# Side-chain changes in a minibinder against a Paenibacillus oxidoreductase domain

The starting design is an 88-residue minibinder that sets a strand, a loop and a helix against its target, an oxidoreductase molybdopterin-binding domain-containing protein from Paenibacillus. All structures and binding outcomes here are computed, and none comes from an assay.

Target sequence: MEIHVHDELNGAATFSVQEIAALAPGHFPITERVEGVSGKAFDWLSWYKAWCERQQGAPARIPTHLQVEAADEFQATVPWNQLDKALFLYAQENGEPLKKGFPIRLYVPDGSSECLNVKSVVAIRVLYDGAAGDEATYGYKNMVTPDELFKTIKK

Starting binder: GRRYRVEMIIEVDGEVVAREVLEIVVDPGPPIAFSPQLKHSSRETIKRIIELIKEIFGYVVGEEIPLDEENTFERDGITIIATVYRLN

Predicted structure:
């Protein structure tokens, strides 16, 4: 299971869980930010700074949003100004892979919705020209064929 | 193929949660990809909204929806106001 990172200004990369966590400058018990949850976490904004340095530069612009996509195609798009305490849970306390929420799990402790607790994150997007609005948005990826649409029309 | 522009205002319990604009091409047309991005909705409610959108697409494909005017669809506290334009 791999995590795909796509940064609109700084390029793309694919990580294993070990590789994505290793880029973070520090790791801490999630209980420091989220009561009742155990495991190892890294800070999102610190990760993003390290990512920009790896991609050969300081950020040229402040991002507008973080978007995450779960393995079940659920998506959450979070305004950057809500991410001060955002983190990814990436391992159990003993260092083994997560049993629930594998490969990594987003938490936004000061977030306005349980939908911001996104399990099984497989894609991360950093957006710089995101649409208007100051609220998080949520969705699912959908694909429908014309044949499927004809089947939903009651004759 | 027949081209349509579909404009939707999506409400849950009277609150606007999304505004979406899509293009649909049928007879022939490619698979339709869409990913409505919604405020303040549960995962269950998001799935229900998606199913209603698919129903509306069915009316568009079947030419069973008046064009160039608002059409209102209501299901279980969800309201979608759709305006459909023929582009060709």
């Amino acid at each position: 299971m791999e995590i795909h990172v796509h940064d609109e200004l700084n390029g793309a990369a694919t990580f294993s869980v070990q590789e994505i966590a290793a880029l973070a400058p520090g790791h801490f018990p999630i209980t420091e930010r989220v009561e009742g949850v155990s495991g190892k976490a890294f800070d999102w904004l610190s990760w993003y700074k390290a990512w920009c340095e790896r991609q050969q530069g300081a950020p040229a612009r402040i991002p507008t949003h973080l978007q995450v996509e779960a393995a079940d195609e659920f998506q959450a798009t979070v305004p950057w100004n809500q991410l001060d305490k955002a983190l990814f849970l990436y391992a159990q306390e003993n260092g083994e892979p997560l049993k629930k929420g594998f490969p990594i799990r987003l938490y936004v402790p000061d977030g306005s919705s349980e939908c911001l607790n996104v399990k099984s994150v497989v894609a991360i997007r950093v957006l710089y020209d995101g649409a208007a609005g100051d609220e998080a948005t949520y969705g699912y990826k959908n694909m429908v064929t014309p044949d499927e649409l004809f089947k939903t029309i009651k004759k | 193929g027949r081209r349509y522009r579909v404009e939707m205002i999506i409400e849950v319990d009277g609150e606007v949660v999304a505004r979406e604009v899509l293009e649909i091409v049928v007879d022939p047309g490619p698979p339709i990809a869409f990913s409505p991005q919604l405020k303040h909705s549960s995962r269950e409610t998001i799935k229900r909204i998606i199913e209603l959108i698919k129903e509306i697409f069915g009316y568009v494909v079947g030419e069973e929806i008046p064009l160039d005017e608002e059409n209102t669809f209501e299901r279980d506290g969800i309201t979608i106001i759709a305006t459909v334009y023929r582009l060709n």

The binder's third strand pairs with a target strand through backbone hydrogen bonds, I32 with target V144 and F34 with target N142. In the loop that follows, S35 and Q37 hydrogen-bond to target Q75, and L38 pairs its backbone with target Y138.

The binder's helix supplies most of the side-chain packing. R43 forms a salt bridge with target D72, while I46, K47 and I50 gather around target Y140. Farther along, F57 and V61 meet the target helix that carries L149 and F150. Each step below is made on the running best and compared with it.

## Step 1: D27E

D27E leaves predicted affinity about the same, so it is not carried forward. This binder loop residue only grazes target F150, whether it is aspartate or glutamate. Binder S41 picks up a contact with target C115 elsewhere in the model, with no evident benefit.

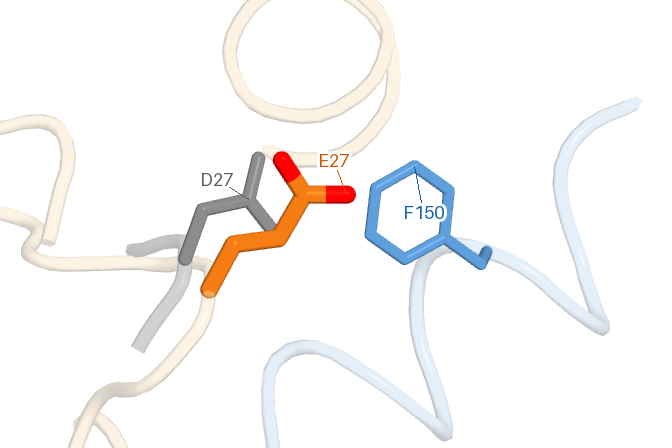
D27E beside target F150, with the old side chain in gray, the new one in orange and target residues in blue. Dashes in these pictures mark polar contacts in a single prediction; the description keeps to bonds found in a majority of the models.

## Step 2: F34T

With F34T, the modelled interaction gets much weaker. Binder F34 sits in the pairing strand, hydrogen-bonding to target N142 through its backbone and also resting against that residue. The threonine variant has no reliable placement on the target. Threonine suits strands and has the same backbone groups, which suggests that the pairing needs support from the large ring.

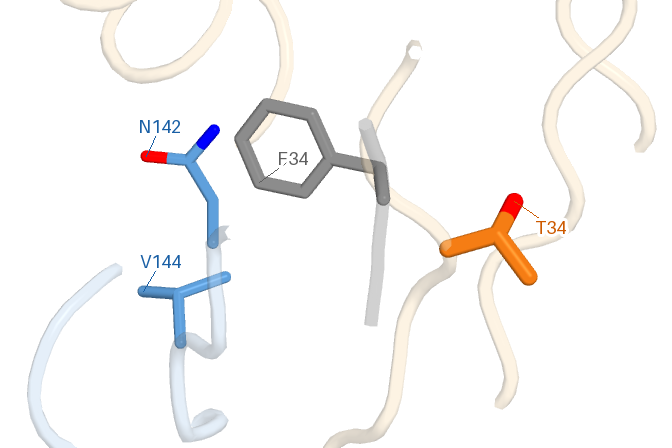
F34T laid onto the earlier design's pose, with target N142 and V144.

## Step 3: S35Q

S35Q underperforms by a wide margin in silico. The binder's loop serine hydrogen-bonds to target Q75 and to the backbone of target Y140, whereas the glutamine version cannot be positioned with confidence. Glutamine can form hydrogen bonds too, but its longer reach probably overshoots partners this close.

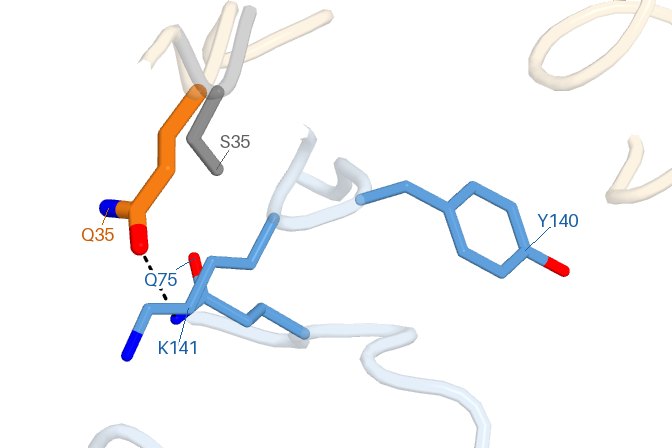
S35Q with target Q75, Y140 and K141.

## Step 4: Q37S

Predicted affinity is far lower with Q37S. In the same binder loop, Q37 reaches across to hydrogen-bond with target Q75. The shortened variant has no dependable binding geometry, and a reasonable inference is that serine cannot span the gap.

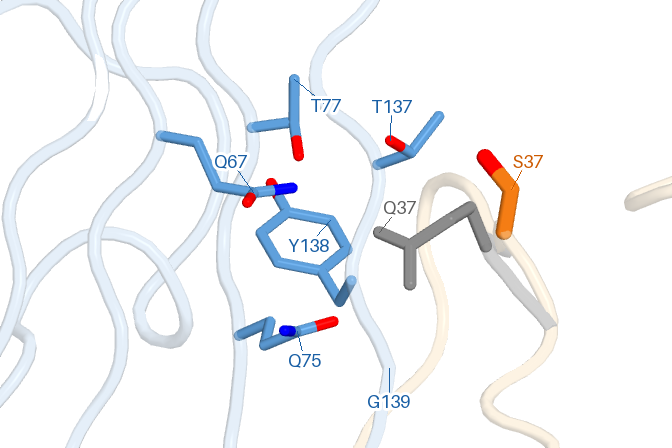
Q37S overlaid on the earlier pose, facing target residues that include Q67, Q75, T77 and T137.

## Step 5: A33Q

A33Q is expected to make little difference. The alanine, in the binder's pairing strand, brushes target N142 and M143, and glutamine lies more fully against M143. The contact between binder S41 and target C115 also reappears. There seems to be room for a longer side chain but no reward for it, so alanine stays.

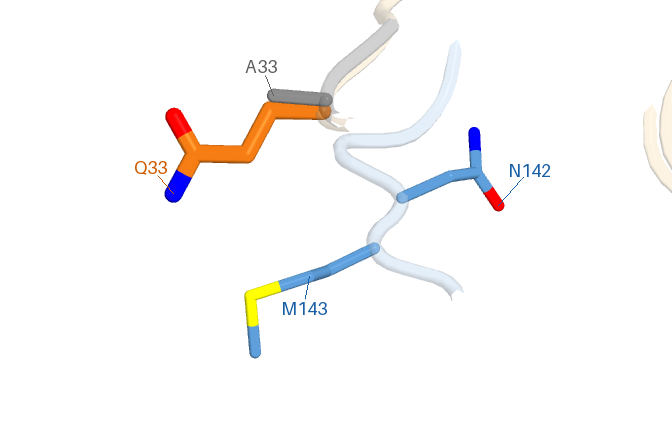
A33Q next to target N142 and M143.

## Step 6: I50R

I50R is expected to hurt binding. From the binder helix, I50 presses against target Y140 and N142, and with arginine there the arrangement of the complex becomes uncertain. A compact hydrophobic side chain is a natural partner for a tyrosine ring, while a long, charged one is probably costly to bury.

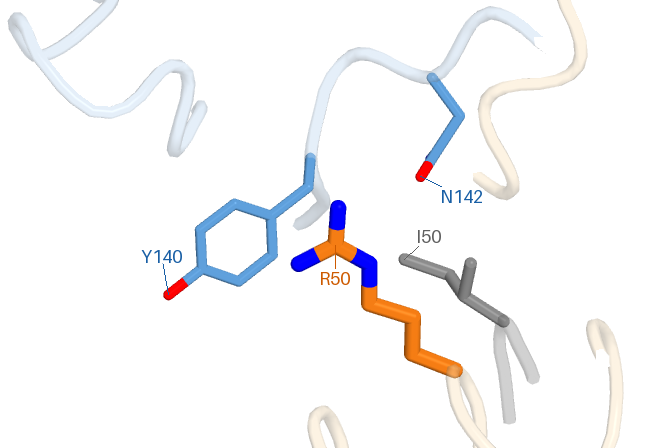
I50R placed on the earlier pose, with target Y140 and N142.

## Step 7: P31M

The modelled interaction gets weaker with P31M. The proline lies just before the binder's pairing strand, against target M143 and T145. Methionine keeps those neighbours and adds target V144, and binder E55 gains a contact with target T152. These contacts do not explain the decline, though the loss of proline's backbone rigidity might.

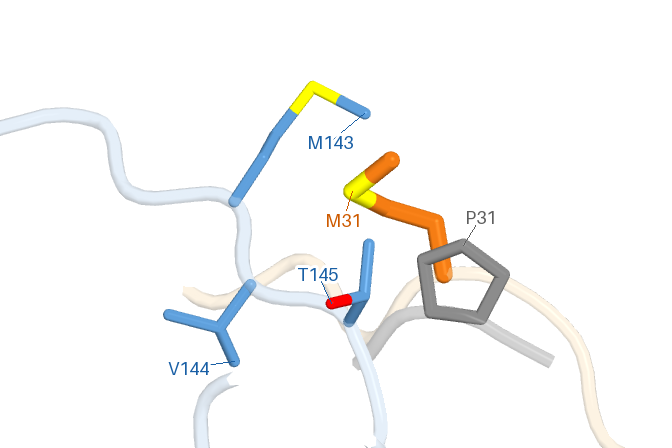
P31M alongside target M143, V144 and T145.

## Step 8: Q37T

Q37T sharply lowers predicted affinity. The change removes the glutamine that bonds to target Q75, and no convincing bound arrangement emerges. Threonine, like serine, holds its hydroxyl near the backbone. Both results suggest that this position needs length as well as polarity.

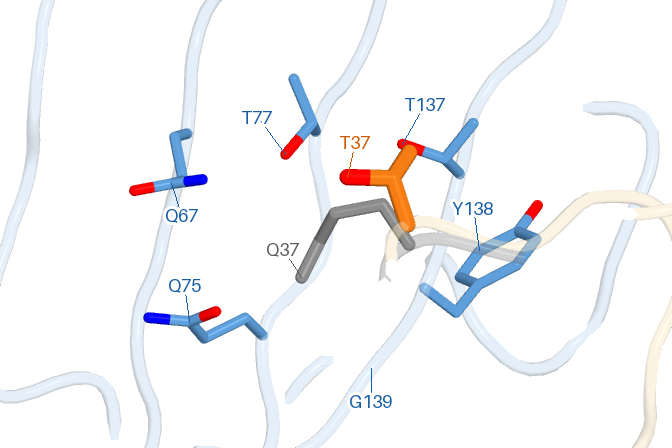
Q37T superimposed on the earlier pose, near target residues including Q67, Q75, T77 and T137.

## Step 9: P36K

P36K heavily underperforms the running best in silico. Binder P36 makes only glancing contact with target Y138, G139, Y140 and N142, yet the lysine variant cannot be placed reliably. The proline may matter mainly for shape, holding the loop so that its neighbours S35 and Q37 face their partners.

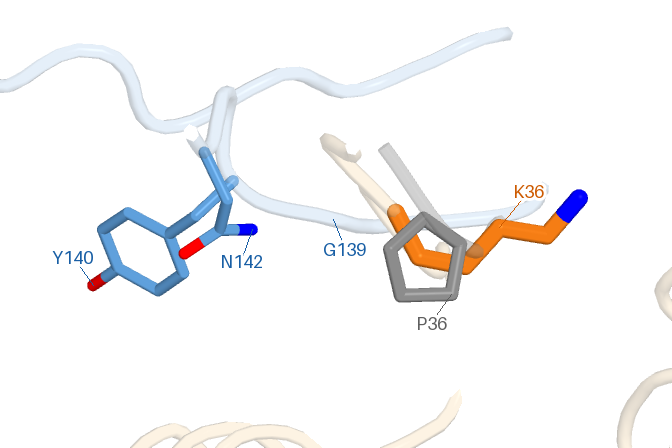
P36K laid onto the earlier pose, with target G139, Y140 and N142.

## Step 10: F34N

F34N is expected to hurt a great deal. The prediction is too uncertain to show whether the backbone bonds and packing at target N142 survive. Asparagine and threonine differ in shape, but both are smaller and more polar than phenylalanine, which again points to a need for hydrophobic bulk in this strand position.

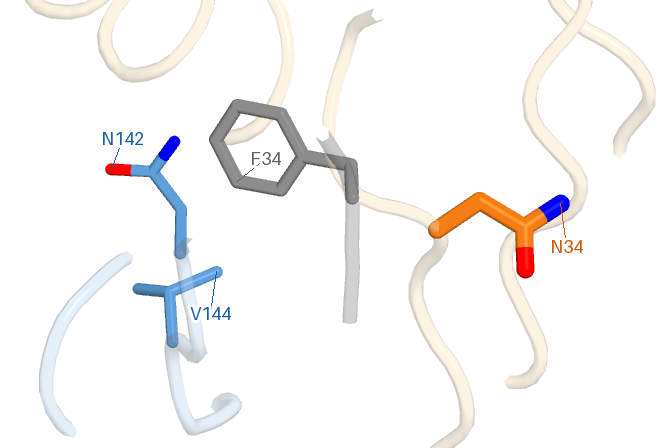
F34N overlaid on the earlier pose, beside target N142 and V144.

## Step 11: S35Y

Predicted affinity is lower with S35Y, though the drop is less severe than with glutamine. Where serine bonds to target Q75 and Y140, tyrosine yields no trustworthy set of contacts. Its hydroxyl sits at the far end of a ring, so it is unlikely to stand in for serine's. The starting design is still the running best.

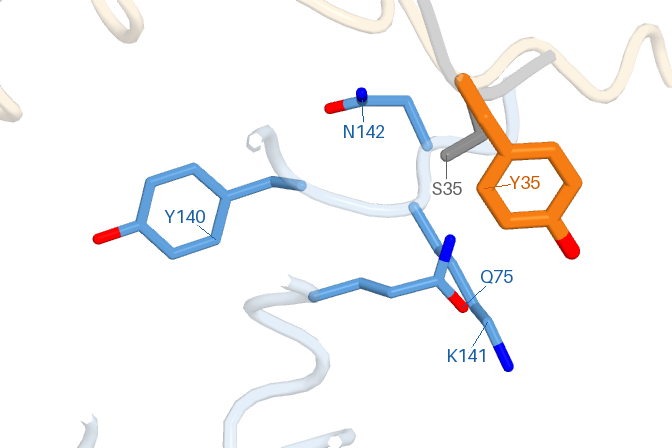
S35Y among target Q75, Y140, K141 and N142.

## Step 12: G62A

G62A outperforms the starting design in silico and becomes the running best. Glycine at this position in the binder helix only skims target I153, whereas alanine settles against target F150. Elsewhere, binder Y59 gains contact with target I153 and binder S41 with target C115, while binder I32 loses its packing against target V144.

The methyl group plausibly does two jobs, covering a hydrophobic patch and steadying the helix, since alanine favors helices much more than glycine does. This step cannot separate those effects.

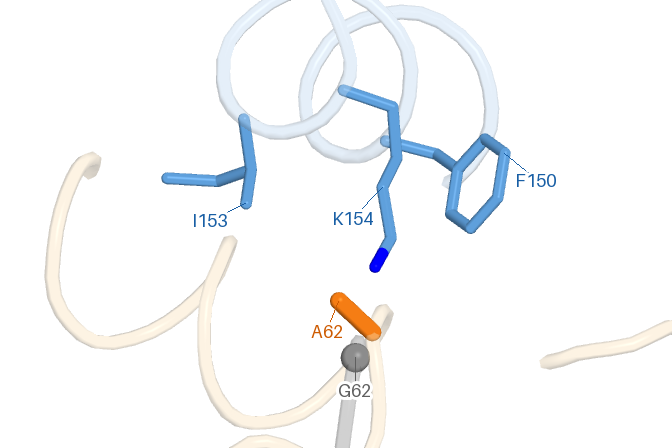
G62A with target F150, I153 and K154.

## Step 13: P30V

With P30V added to G62A, the modelled interaction gets stronger, and the change is carried forward. The proline, in a binder loop, lightly touches target P146, and valine is similarly peripheral to target T145 and P146. Binder P31 loses its packing against T145. The contacts offer no clear explanation, although removing one of two consecutive prolines may let the loop enter the strand more comfortably.

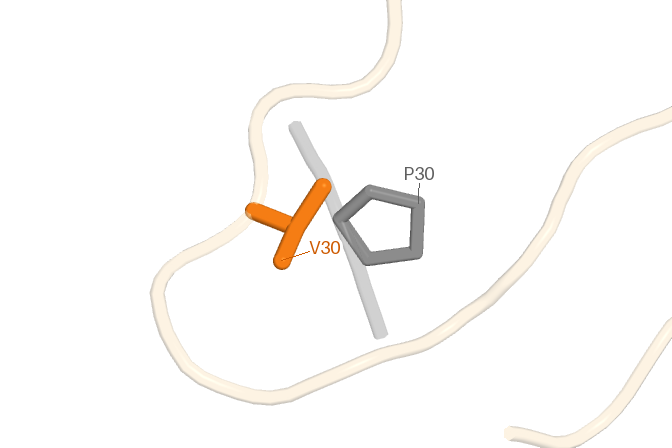
P30V, with no target residue close enough to be drawn.

## Step 14: D27E

On the G62A+P30V design, D27E has essentially no effect on predicted affinity. Binder position 27 now grazes target P146, and does so with either acid. An extra methylene with the same charge apparently finds nothing new, and the running best keeps aspartate.

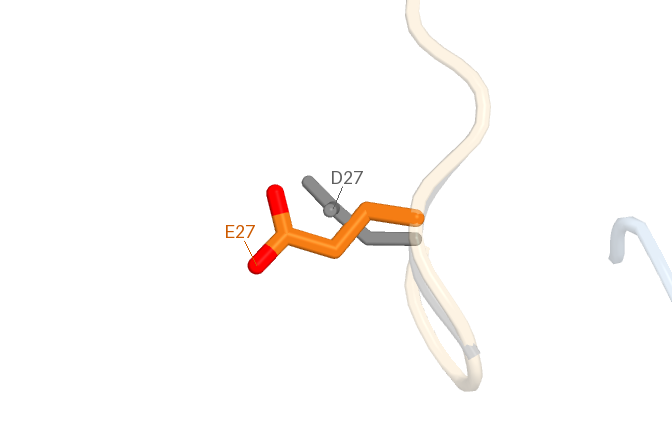
D27E in the G62A+P30V design, with no target residue near enough to show.

## Step 15: S41D

Predicted affinity is higher with S41D, which joins the running best. The serine, in the loop leading into the binder helix, already lies against target C115 and Y138. Aspartate keeps both contacts and also reaches target S113, touching it and forming a hydrogen bond.

A carboxylate is a good hydrogen-bond acceptor, so the new bond is a likely source of the gain. The improvement comes even though binder I50 loses its contact with target N142.

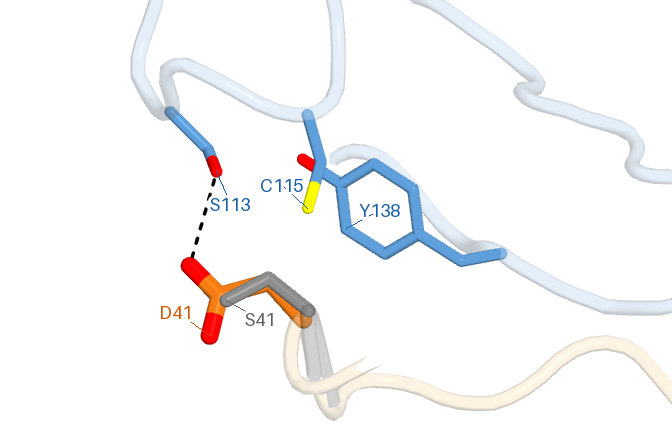
S41D with target S113, C115 and Y138.

## Step 16: L38Y

L38Y makes the modelled interaction much weaker, so leucine stays. This binder loop residue keeps its backbone hydrogen bond with target Y138, and tyrosine even adds contact with target G139. The contacts therefore do not account for the loss. The larger, more polar side chain may strain the loop or leave its hydroxyl without a partner.

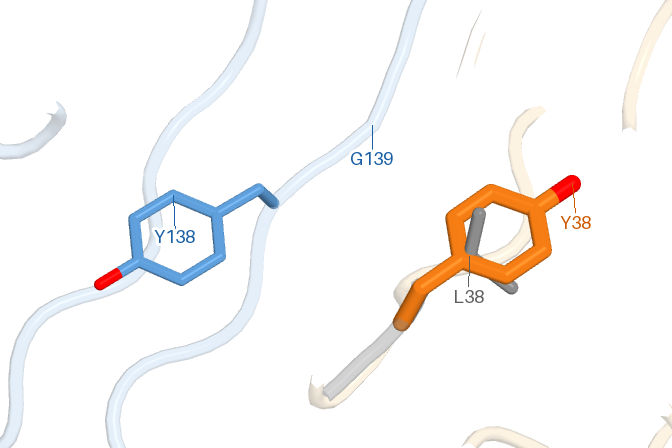
L38Y beside target Y138 and G139.

## Step 17: D27E

Made on G62A+P30V+S41D, D27E performs about level with the running best in silico and is not kept. Either side chain makes only slight contact with target P146. The same outcome in three backgrounds suggests that the length of this acidic residue matters little.

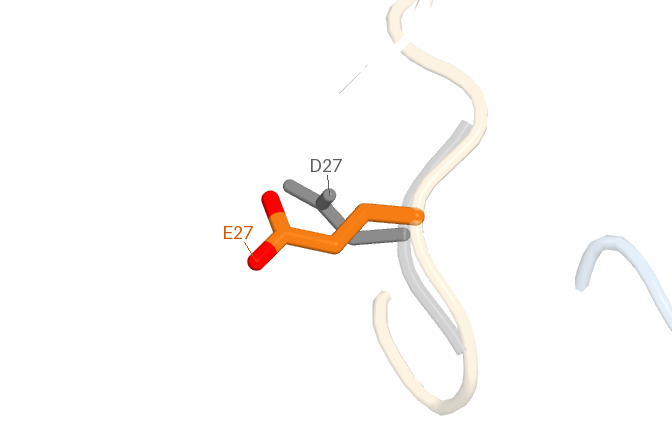
D27E in the G62A+P30V+S41D design, with no target residue within drawing range.

## The final design: P30V+S41D+G62A

The best design of the series carries P30V+S41D+G62A. Its predicted affinity is far higher than that of the start, and its interface is modelled with confidence.

Final binder: GRRYRVEMIIEVDGEVVAREVLEIVVDPGVPIAFSPQLKHDSRETIKRIIELIKEIFGYVVAEEIPLDEENTFERDGITIIATVYRLN

The backbone pairing with target Y138, N142 and V144 remains, as does the salt bridge from binder R43 to target D72. Binder Q37 now hydrogen-bonds to target T77 and T137 as well as Q75, although the starting hydrogen bonds of binder S35 no longer appear. Binder K39 forms a salt bridge with target E135, binder V26 meets target P146, and binder K54 lies along target V144 and L149. None of these binder residues is changed, so the differences probably reflect a small resettling of the whole interface.

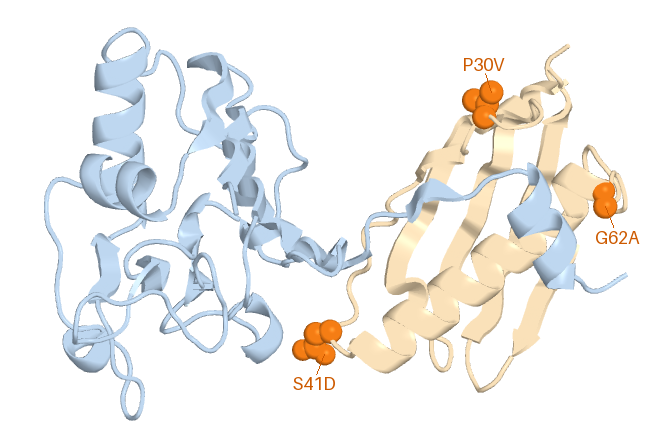
The whole final complex, with the target in pale blue, the binder in pale orange and the side chains that differ from the start as orange spheres.

## What this target wants from a binder

The predictions favor a binder that pairs its backbone with the target's Y138 to V144 stretch and supports that pairing with closely fitted side chains. On the binder, that means a large hydrophobic ring at 34, a small serine at 35, proline at 36, a long polar glutamine at 37 to reach target Q75, and leucine over tyrosine at 38. On either side of this segment, they favor valine at 30, proline at 31, and an aspartate at 41 that can bond to target S113.

Along the binder helix, they favor hydrophobic isoleucine at 50 against target Y140 and alanine over glycine at 62 against target F150. Binder R43, I46, K47, F57 and V61 contact the target in both the starting and final models, but no step tests them. Binder positions 27 and 33 tolerate the changes tried without gaining from them.

The changes to avoid, by these predictions, are small polar residues at 34, short ones at 37, bulkier ones at 35 or 38, methionine at 31, and long positive side chains at 36 or 50. Extra contact alone is a poor guide, since P31M and L38Y both touch more of the target and both lower predicted affinity.